Side-chain variants of a minibinder against a deazaflavin-dependent oxidoreductase

The target, a nitroreductase family deazaflavin-dependent oxidoreductase from Chloroflexota, posed a problem of mixed chemistry. Its site combined aromatic and aliphatic side chains with many arginines, spread over helices, strands and loops. Covering nonpolar surface is generally favorable, whereas taking water away from charged or polar groups carries a cost unless they find new partners. A binder for this site had to balance the two.

Target sequence: MARDDWASRRPRWLQAAQRWFGRMIGVIAPIHARLALATNGRIPAGLGPRPGIILETIGRKSGMTRRVVLTYLPDGARIIVIASNYGRPGHPAWYENLVAQPAVQVIRSGRSHPYVARVATGAERLGYLRRTDDVTYGVYAAYARKTEREIPVVVLEPHGAR

Starting binder, 67 residues: SEEQDKIMDKMAKMKPEDQFLVLVKIYLEVKNAKSEKEYKEKKRFLKMLIFLFFETAIDKADKKDNE

Predicted starting complex, target first:
């Protein structure tokens, strides 16, 4: 990429704003994550414009409960989560955990709800990726271009809630 | 575009202070768009970068032992 001359002409107030922004996010994001987890999602788990859930899986190595904040696509009673790992190689731990133990919990609004995870394939997978990209402005198509692995699409089906 | 893909790739690897500069740069490109098509394309890209910013912030906050 060609060097960006714009950066060399930044006024001092923008440099200060840049530093404050970095410090603010470095403080706010971990605090928000801790509060969302501590309140079982009464403080909304999402950060930014997309809704979030807390996914609770059983650690495949530890056997202990593990929690992660994920954005998601709702599909009726189903919850769709994408194991993009932000374009990095390998699968996220929560994905590997739920492959090993598909019985999971979804925590939001102070309540825990049982779900069973399954990995979507074929046309179902592609359909969910397209729908999710419609609301994330193409981010998952871009991740797919960056990685050799097929990005898993996980469908969380409600279980036992009757 | 190829330029947008390169920005996106770098964006995911940046510290938040550098991500902020990218967001400001693209915001200014949206503001200075000369056609409706350019405006819509740049605005969509800005929204994607904002989404990516928050996704990477969540990821960094969750970097503890997860297995």
């Amino acid at each position: 990429m060609a060097r960006d001359d714009w950066a060399s002409r930044r006024p001092r107030w923008l440099q200060a704003a840049q530093r404050w922004f970095g410090r603010m996010i470095g403080v706010i994001a971990p605090i928000h994550a801790r509060l969302a987890l501590a309140t079982n999602g009464r403080i909304p788990a999402g950060l930014g414009p997309r809704p979030g859930i807390i996914l609770e899986t059983i650690g495949r190595k530890s056997g202990m409960t593990r929690r992660v904040v994920l954005t998601y696509l709702p599909d009726g009673a189903r919850i769709i989560v994408i194991a993009s790992n932000y374009g990095r190689p390998g699968h996220p731990a929560w994905y590997e955990n739920l492959v090993a133990q598909p019985a999971v919990q979804v925590i939001r609004s102070g309540r825990s709800h049982p779900y069973v995870a399954r990995v979507a394939t074929g046309a179902e997978r592609l359909g969910y990726l397209r729908r999710t990209d419609d609301v994330t402005y193409g981010v998952y198509a871009a991740y797919a271009r960056k990685t050799e692995r097929e990005i898993p699409v996980v469908v969380l089906e409600p279980h036992g809630a009757r | 575009s190829e330029e947008q893909d390169k920005i996106m790739d770098k964006m995911a690897k940046m510290k938040p202070e550098d991500q902020f500069l990218v967001l400001v740069k693209i915001y200014l490109e949206v503001k200075n768009a000369k056609s409706e098509k350019e405006y819509k394309e740049k605005k969509r890209f800005l929204k994607m970068l904002i989404f990516l910013f928050f996704e990477t912030a969540i990821d960094k906050a969750d970097k503890k032992d997860n297995e």

All structures and all gains or losses in binding described here were computed, and none was checked by experiment.

In the starting model, the binder's first helix lay against target V139 to K146, and its second against the target's N-terminal region, including W6 and Q18. The third ran from target Y137 past the L47 to R50 loop to the strand carrying V69. Each design was compared with the running best, which was initially the starting binder.

1. Given D65L, the design was expected to surpass the running best in binding the target. Near the end of the third helix, the aspartate had formed a salt bridge with target R66, whereas the leucine rested against target A33 and R34. Binder D62 gained contact with target V68, and binder E67 lost its salt bridges to target R60 and K61. Nonpolar packing on the target helix apparently outweighed these peripheral ion pairs. D65L was carried forward.

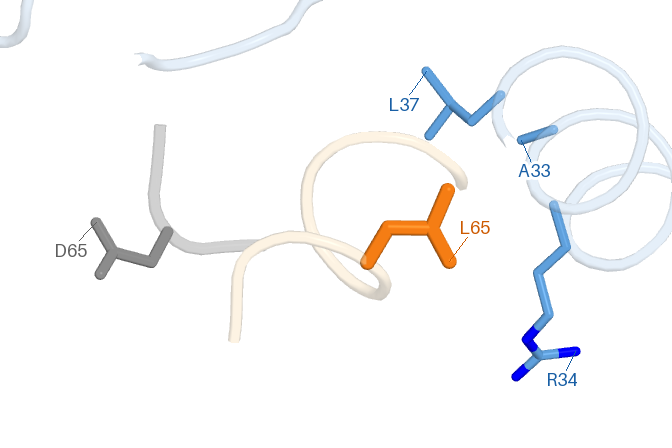
D65L beside target A33, R34 and L37, with the old binder laid onto the new pose, the old side chain in gray, the new in orange and target residues in blue. Only one of the repeated predictions is pictured each time, with dashes for its possible hydrogen bonds; a bond that most other predictions lack is treated as absent in the text.

2. E17S made predicted binding essentially no different. In the second helix, serine kept both the contact with target Q18 and the backbone hydrogen bond to it. A main-chain bond needs no particular side chain, which may explain the tolerance in this pose. The running best retained E17.

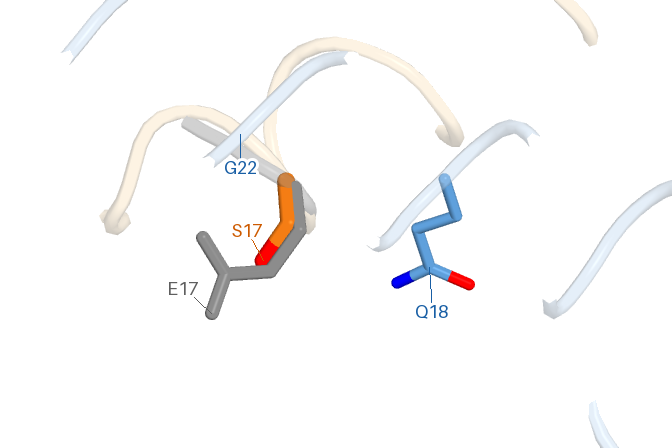
E17S with target Q18 and G22.

3. The computed effect of L28E+R44F on binding, judged against the running best, was an improvement. Binder L28, in the second helix, had lacked a lasting contact in the running best, while glutamate packed against target W6, hydrogen-bonded to it and formed a salt bridge with target R10. In the third helix, phenylalanine lay on target Y137 as arginine had. Binder E17 also came to rest against target R19 and R23. The new polar pairing offered a plausible explanation, but neither swap was tested alone. Both were carried forward.

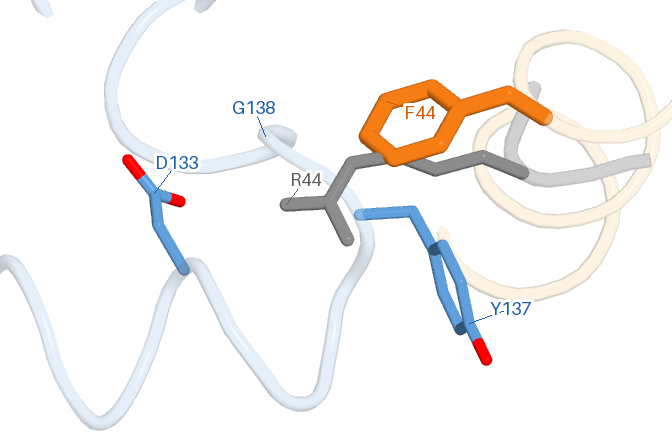
R44F with target D133, Y137 and G138.

4. M48K in the binder was expected to leave affinity for the target about intact. Like methionine, this third-helix lysine lay across target Y137, G138 and V139, probably because its methylene chain supplied similar nonpolar surface. Its charge came near target R145, and binder E28 lost its salt bridge to target R10, without an evident net penalty. The swap was not kept.

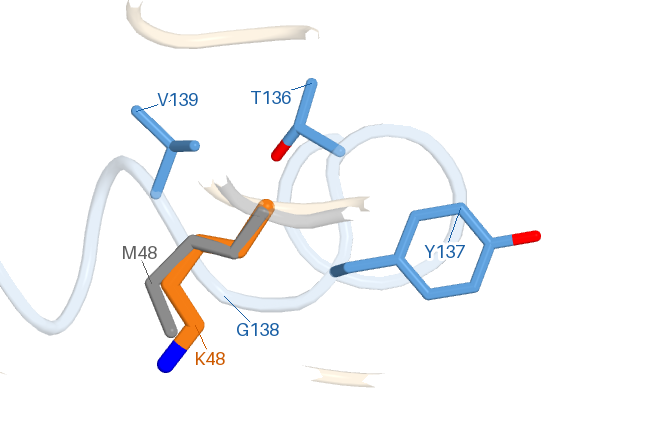
M48K with target T136, Y137, G138 and V139.

5. With V24N+F44K, recognition of the target was predicted to deteriorate. Valine in the second helix had touched target W6 and Q18, but asparagine reached only Q18. Lysine preserved the contact with target Y137, while the salt bridge from binder E28 to target R10 disappeared. A polar amide may have been a poorer neighbor for the tryptophan ring, although the lysine could have shared the blame. Both swaps were dropped.

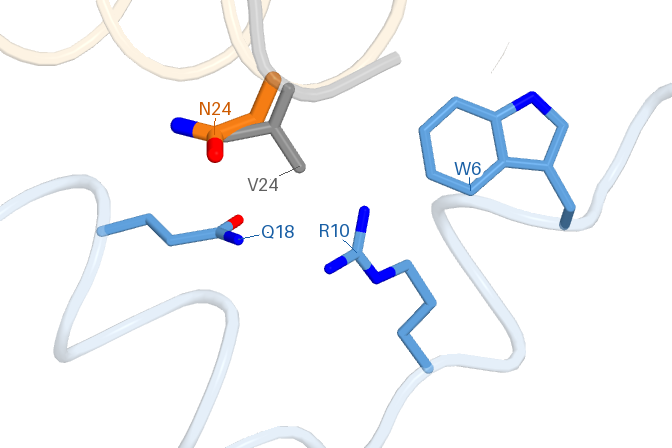
V24N with target W6, R10 and Q18.

6. Given E17Q, the design was expected to fall short of the running best in binding. Glutamate had lain against target R19 and R23, whereas glutamine moved to target Q18, and neighboring binder D18 lost its salt bridge to R19. Negative charge seemed to help hold this segment by the arginines. Neutral serine had been tolerated in design 2, but position 17 had then faced Q18. Glutamate stayed.

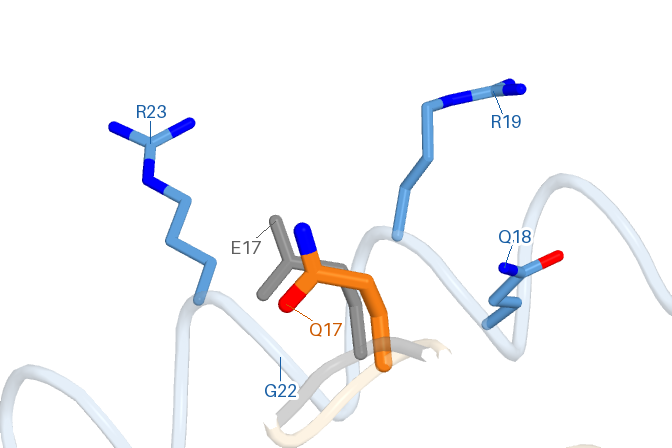
E17Q with target Q18, R19, G22 and R23.

7. F54L+L65D made predicted binding far weaker. In the third helix, F54 had covered target L47, G48 and P49, and L65 had met target A33 and R34. The variant could not be placed reliably on the target, so its contacts were unknown. L65D undid the favorable swap of design 1, and removing the aromatic ring may have added to the loss. Neither swap was retained.

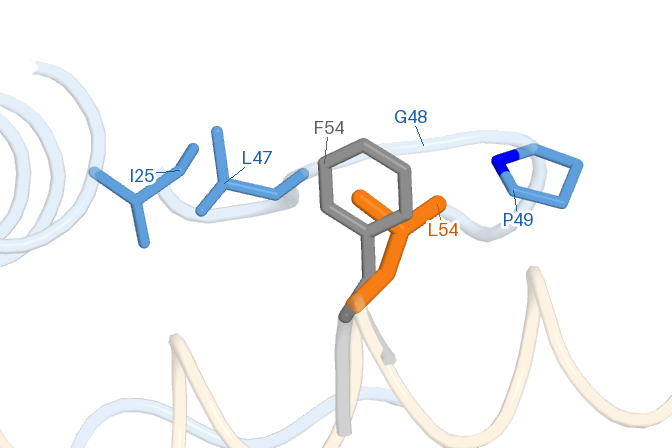
F54L with target I25, L47, G48 and P49.

8. The modelled effect of F54Q on binding was a large reduction. Glutamine still lay along target L47, G48 and P49, reached R50, and hydrogen-bonded to the backbone of L47 and R50. Binder E17, meanwhile, left target R19 and R23. The added hydrogen bonds apparently could not replace a broad nonpolar ring on this loop, perhaps because they merely substituted for bonds to water. F54 was retained.

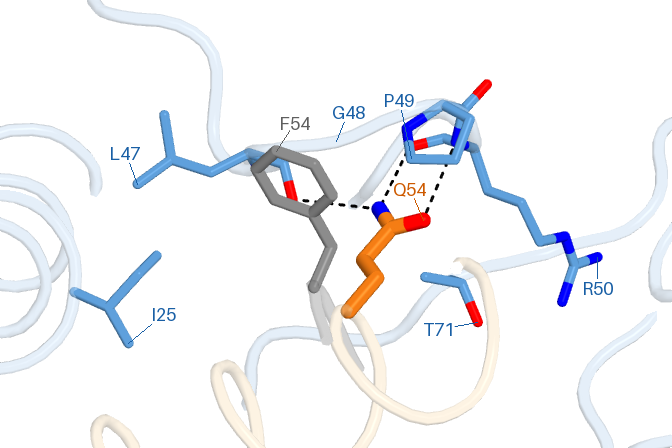
F54Q with target I25, L47, G48, P49, R50 and T71.

9. D62N in the binder was expected to raise affinity for the target. The third-helix aspartate had only grazed the target strand at R67, V68 and V69. Asparagine settled against V68 and V69 and hydrogen-bonded to the V69 backbone, and binder I58 gained contact with the same valine. A neutral amide can donate hydrogen bonds and is easier to bury than a carboxylate, which probably suited this strand. The design became the running best.

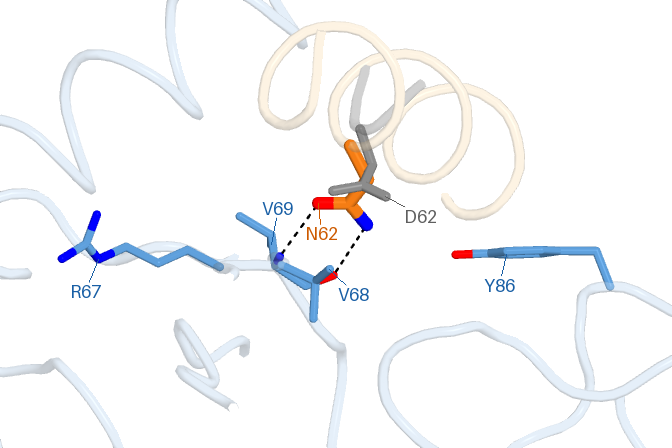
D62N with target R67, V68, V69 and Y86.

10. With I50V, recognition of the target was predicted to continue much as before. The isoleucine, in the third helix, had merely brushed target P49, and the shorter valine made no persistent contact. There was presumably little to lose at this edge of the interface. The running best was unchanged.

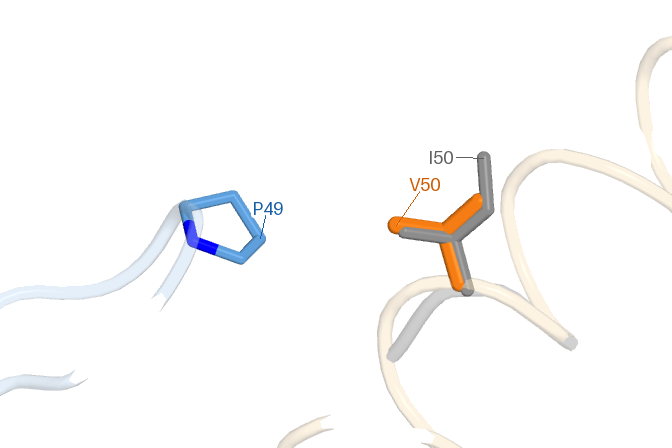
I50V with target P49.

11. Given F44R+D59Q, the design was expected to bind more strongly than the running best. Position 44 regained its starting arginine and stayed on target Y137. Further along the third helix, glutamine kept the aspartate's contact with target Y86 but exchanged a salt bridge to target R88 for a hydrogen bond. Binder I50 and L52 gained packing on target P49 and V139, respectively, and binder K63 no longer sat near the like-charged R88. Closer seating of the helix may have helped, though the two swaps could not be separated. Both were carried forward.

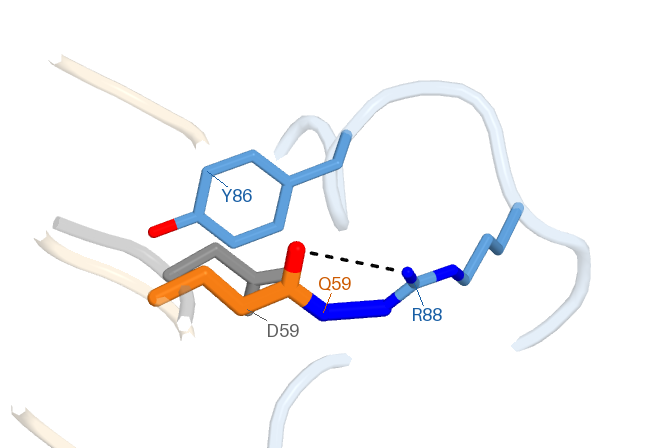
D59Q with target Y86 and R88.

12. M48K+E55D made computed binding weaker. Lysine kept the methionine's contacts with target Y137 and V139 and bonded to the Y137 backbone, but again approached target R145. At position 55, midway along the third helix, aspartate stayed on target Y86 but traded the glutamate's hydrogen bond to target T71 for one to target Y143. Since M48K alone had been neutral in an earlier background, the shortened acid was the likelier cause. Neither swap was kept.

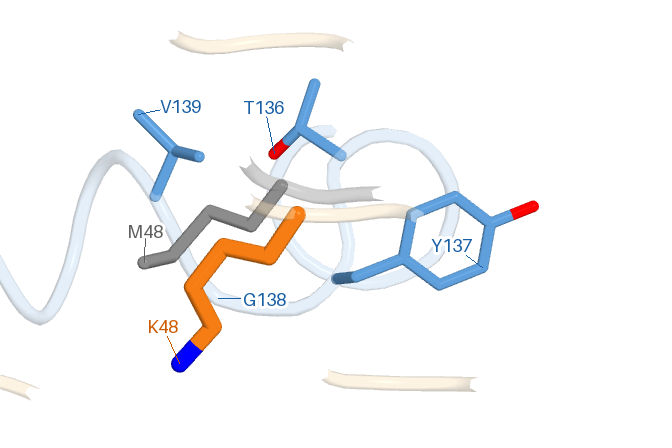
M48K beside target T136, Y137, G138 and V139.

13. The predicted effect of F51S+F54Q on binding, relative to the running best, was a large reduction. Binder F51 had spanned target R50, T71, T136 and V139, whereas serine packed only against T136, with a backbone hydrogen bond to R50. One turn along the third helix, Q54 bonded to the target R50 backbone but lacked the ring's contacts with target I25 and P49. Lost aromatic packing was the probable cause, but F54Q had been very damaging alone, so the share due to F51S was uncertain. Both phenylalanines stayed.

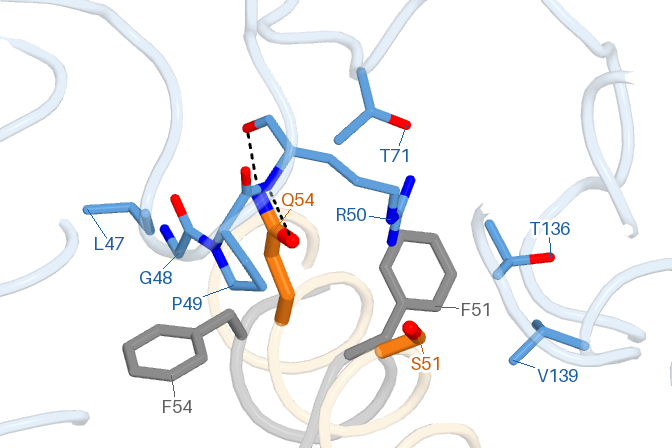
F51S+F54Q with target L47, G48, P49, R50, T71, T136 and V139.

14. E17D+N32L in the binder was expected to leave affinity roughly intact. Aspartate remained against target R19 and R23 and formed a salt bridge with R23, consistent with either acid serving there. Position 32, also in the second helix, made no lasting target contact before or after. Binder V24 and E28 lost contact with target W6, possibly offsetting any gain. The swaps were not adopted.

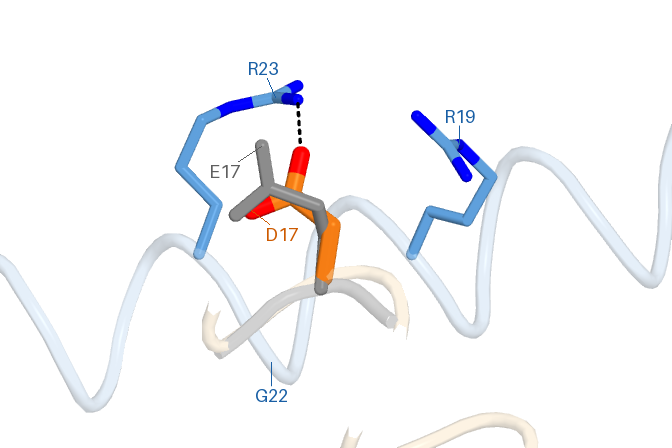
E17D with target R19, G22 and R23.

15. With I58G, recognition of the target was predicted to deteriorate sharply. Isoleucine had linked target L47 in the loop with target V69 in the strand, and glycine held neither. Binder E17 and D18 also shifted from the target arginines toward Q18. Removing the side chain probably left a nonpolar gap, and glycine may have loosened the third helix as well. I58 was retained.

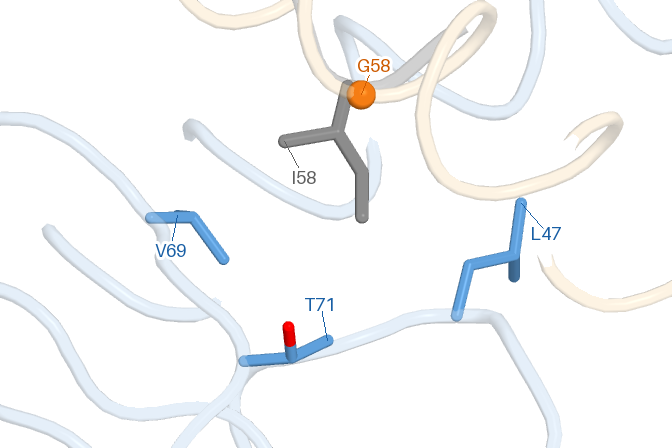
I58G with target L47, V69 and T71.

16. Given K64Q, the design was expected to roughly equal the running best in binding. Late in the third helix, both side chains leaned on target P30, suggesting that this contact did not need a charge. Binder E17 gained a salt bridge to target R23, while binder Q59 lost its hydrogen bond to target R88. The running best kept K64.

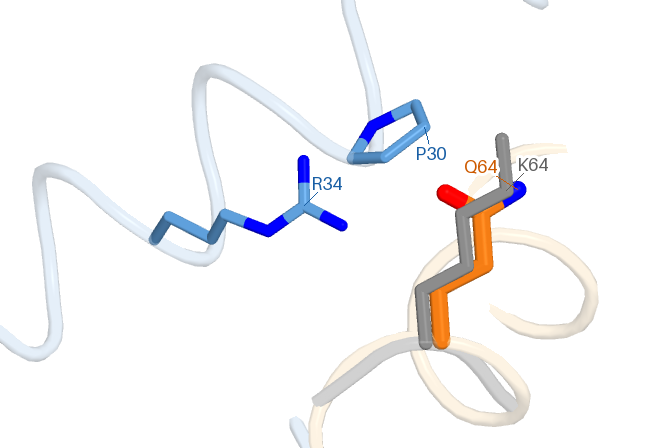
K64Q with target P30 and R34.

17. E17Y+K64L made modelled binding weaker. Leucine preserved the lysine's contact with target P30. Tyrosine lay on target Q18 and R19 in place of R19 and R23, and binder D18 lost its salt bridge to R19. The resemblance to E17Q pointed to the missing negative charge, although a contribution from K64L could not be excluded. Both swaps were discarded.

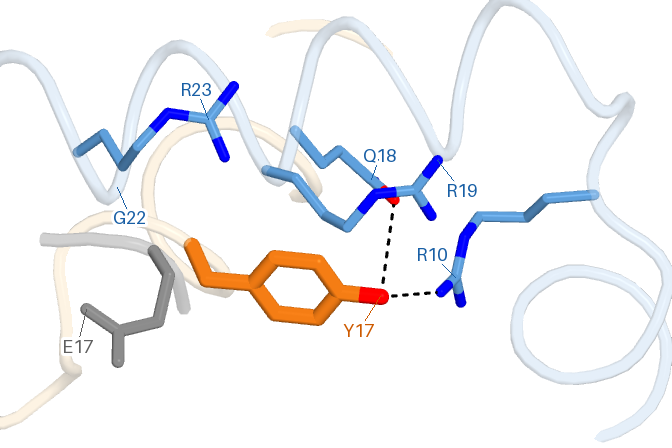
E17Y with target R10, Q18, R19, G22 and R23.

The best overall was design 11, which differed from the start by L28E+D59Q+D62N+D65L. It was predicted to bind far better than the starting binder, and its interface was modelled with confidence.

Final sequence: SEEQDKIMDKMAKMKPEDQFLVLVKIYEEVKNAKSEKEYKEKKRFLKMLIFLFFETAIQKANKKLNE

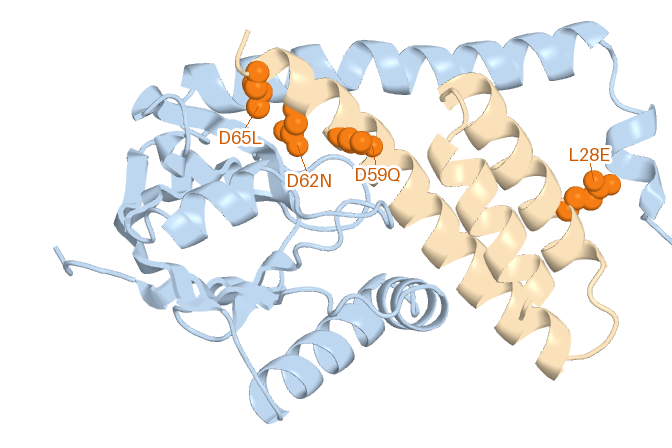
The whole final complex, with the target in pale blue, the binder in pale orange and side chains that differ from the start as orange spheres.

Taken together, the predictions favored a nonpolar face on the binder's third helix. Single swaps supported an aromatic ring at 54 over target L47 to P49, a bulky aliphatic side chain at 58 between target L47 and V69, and leucine at 65 against target A33 and R34. Binder F51 extended this face toward target V139, although its role was never isolated.

Around that core, they favored a neutral amide at binder position 62 for the target strand, and an acid at 17 once it lay beside target R19 and R23. Glutamate at 28 near target W6, glutamate at 55 reaching target T71 and glutamine at 59 by target Y86 and R88 were supported only by paired swaps. Binder positions 32, 48, 50 and 64 each tolerated a change. The predictions argued against trading core packing for hydrogen bonds, placing glycine at 58 or leaving aspartate at 62 or 65 and, less certainly, against a polar residue at 24.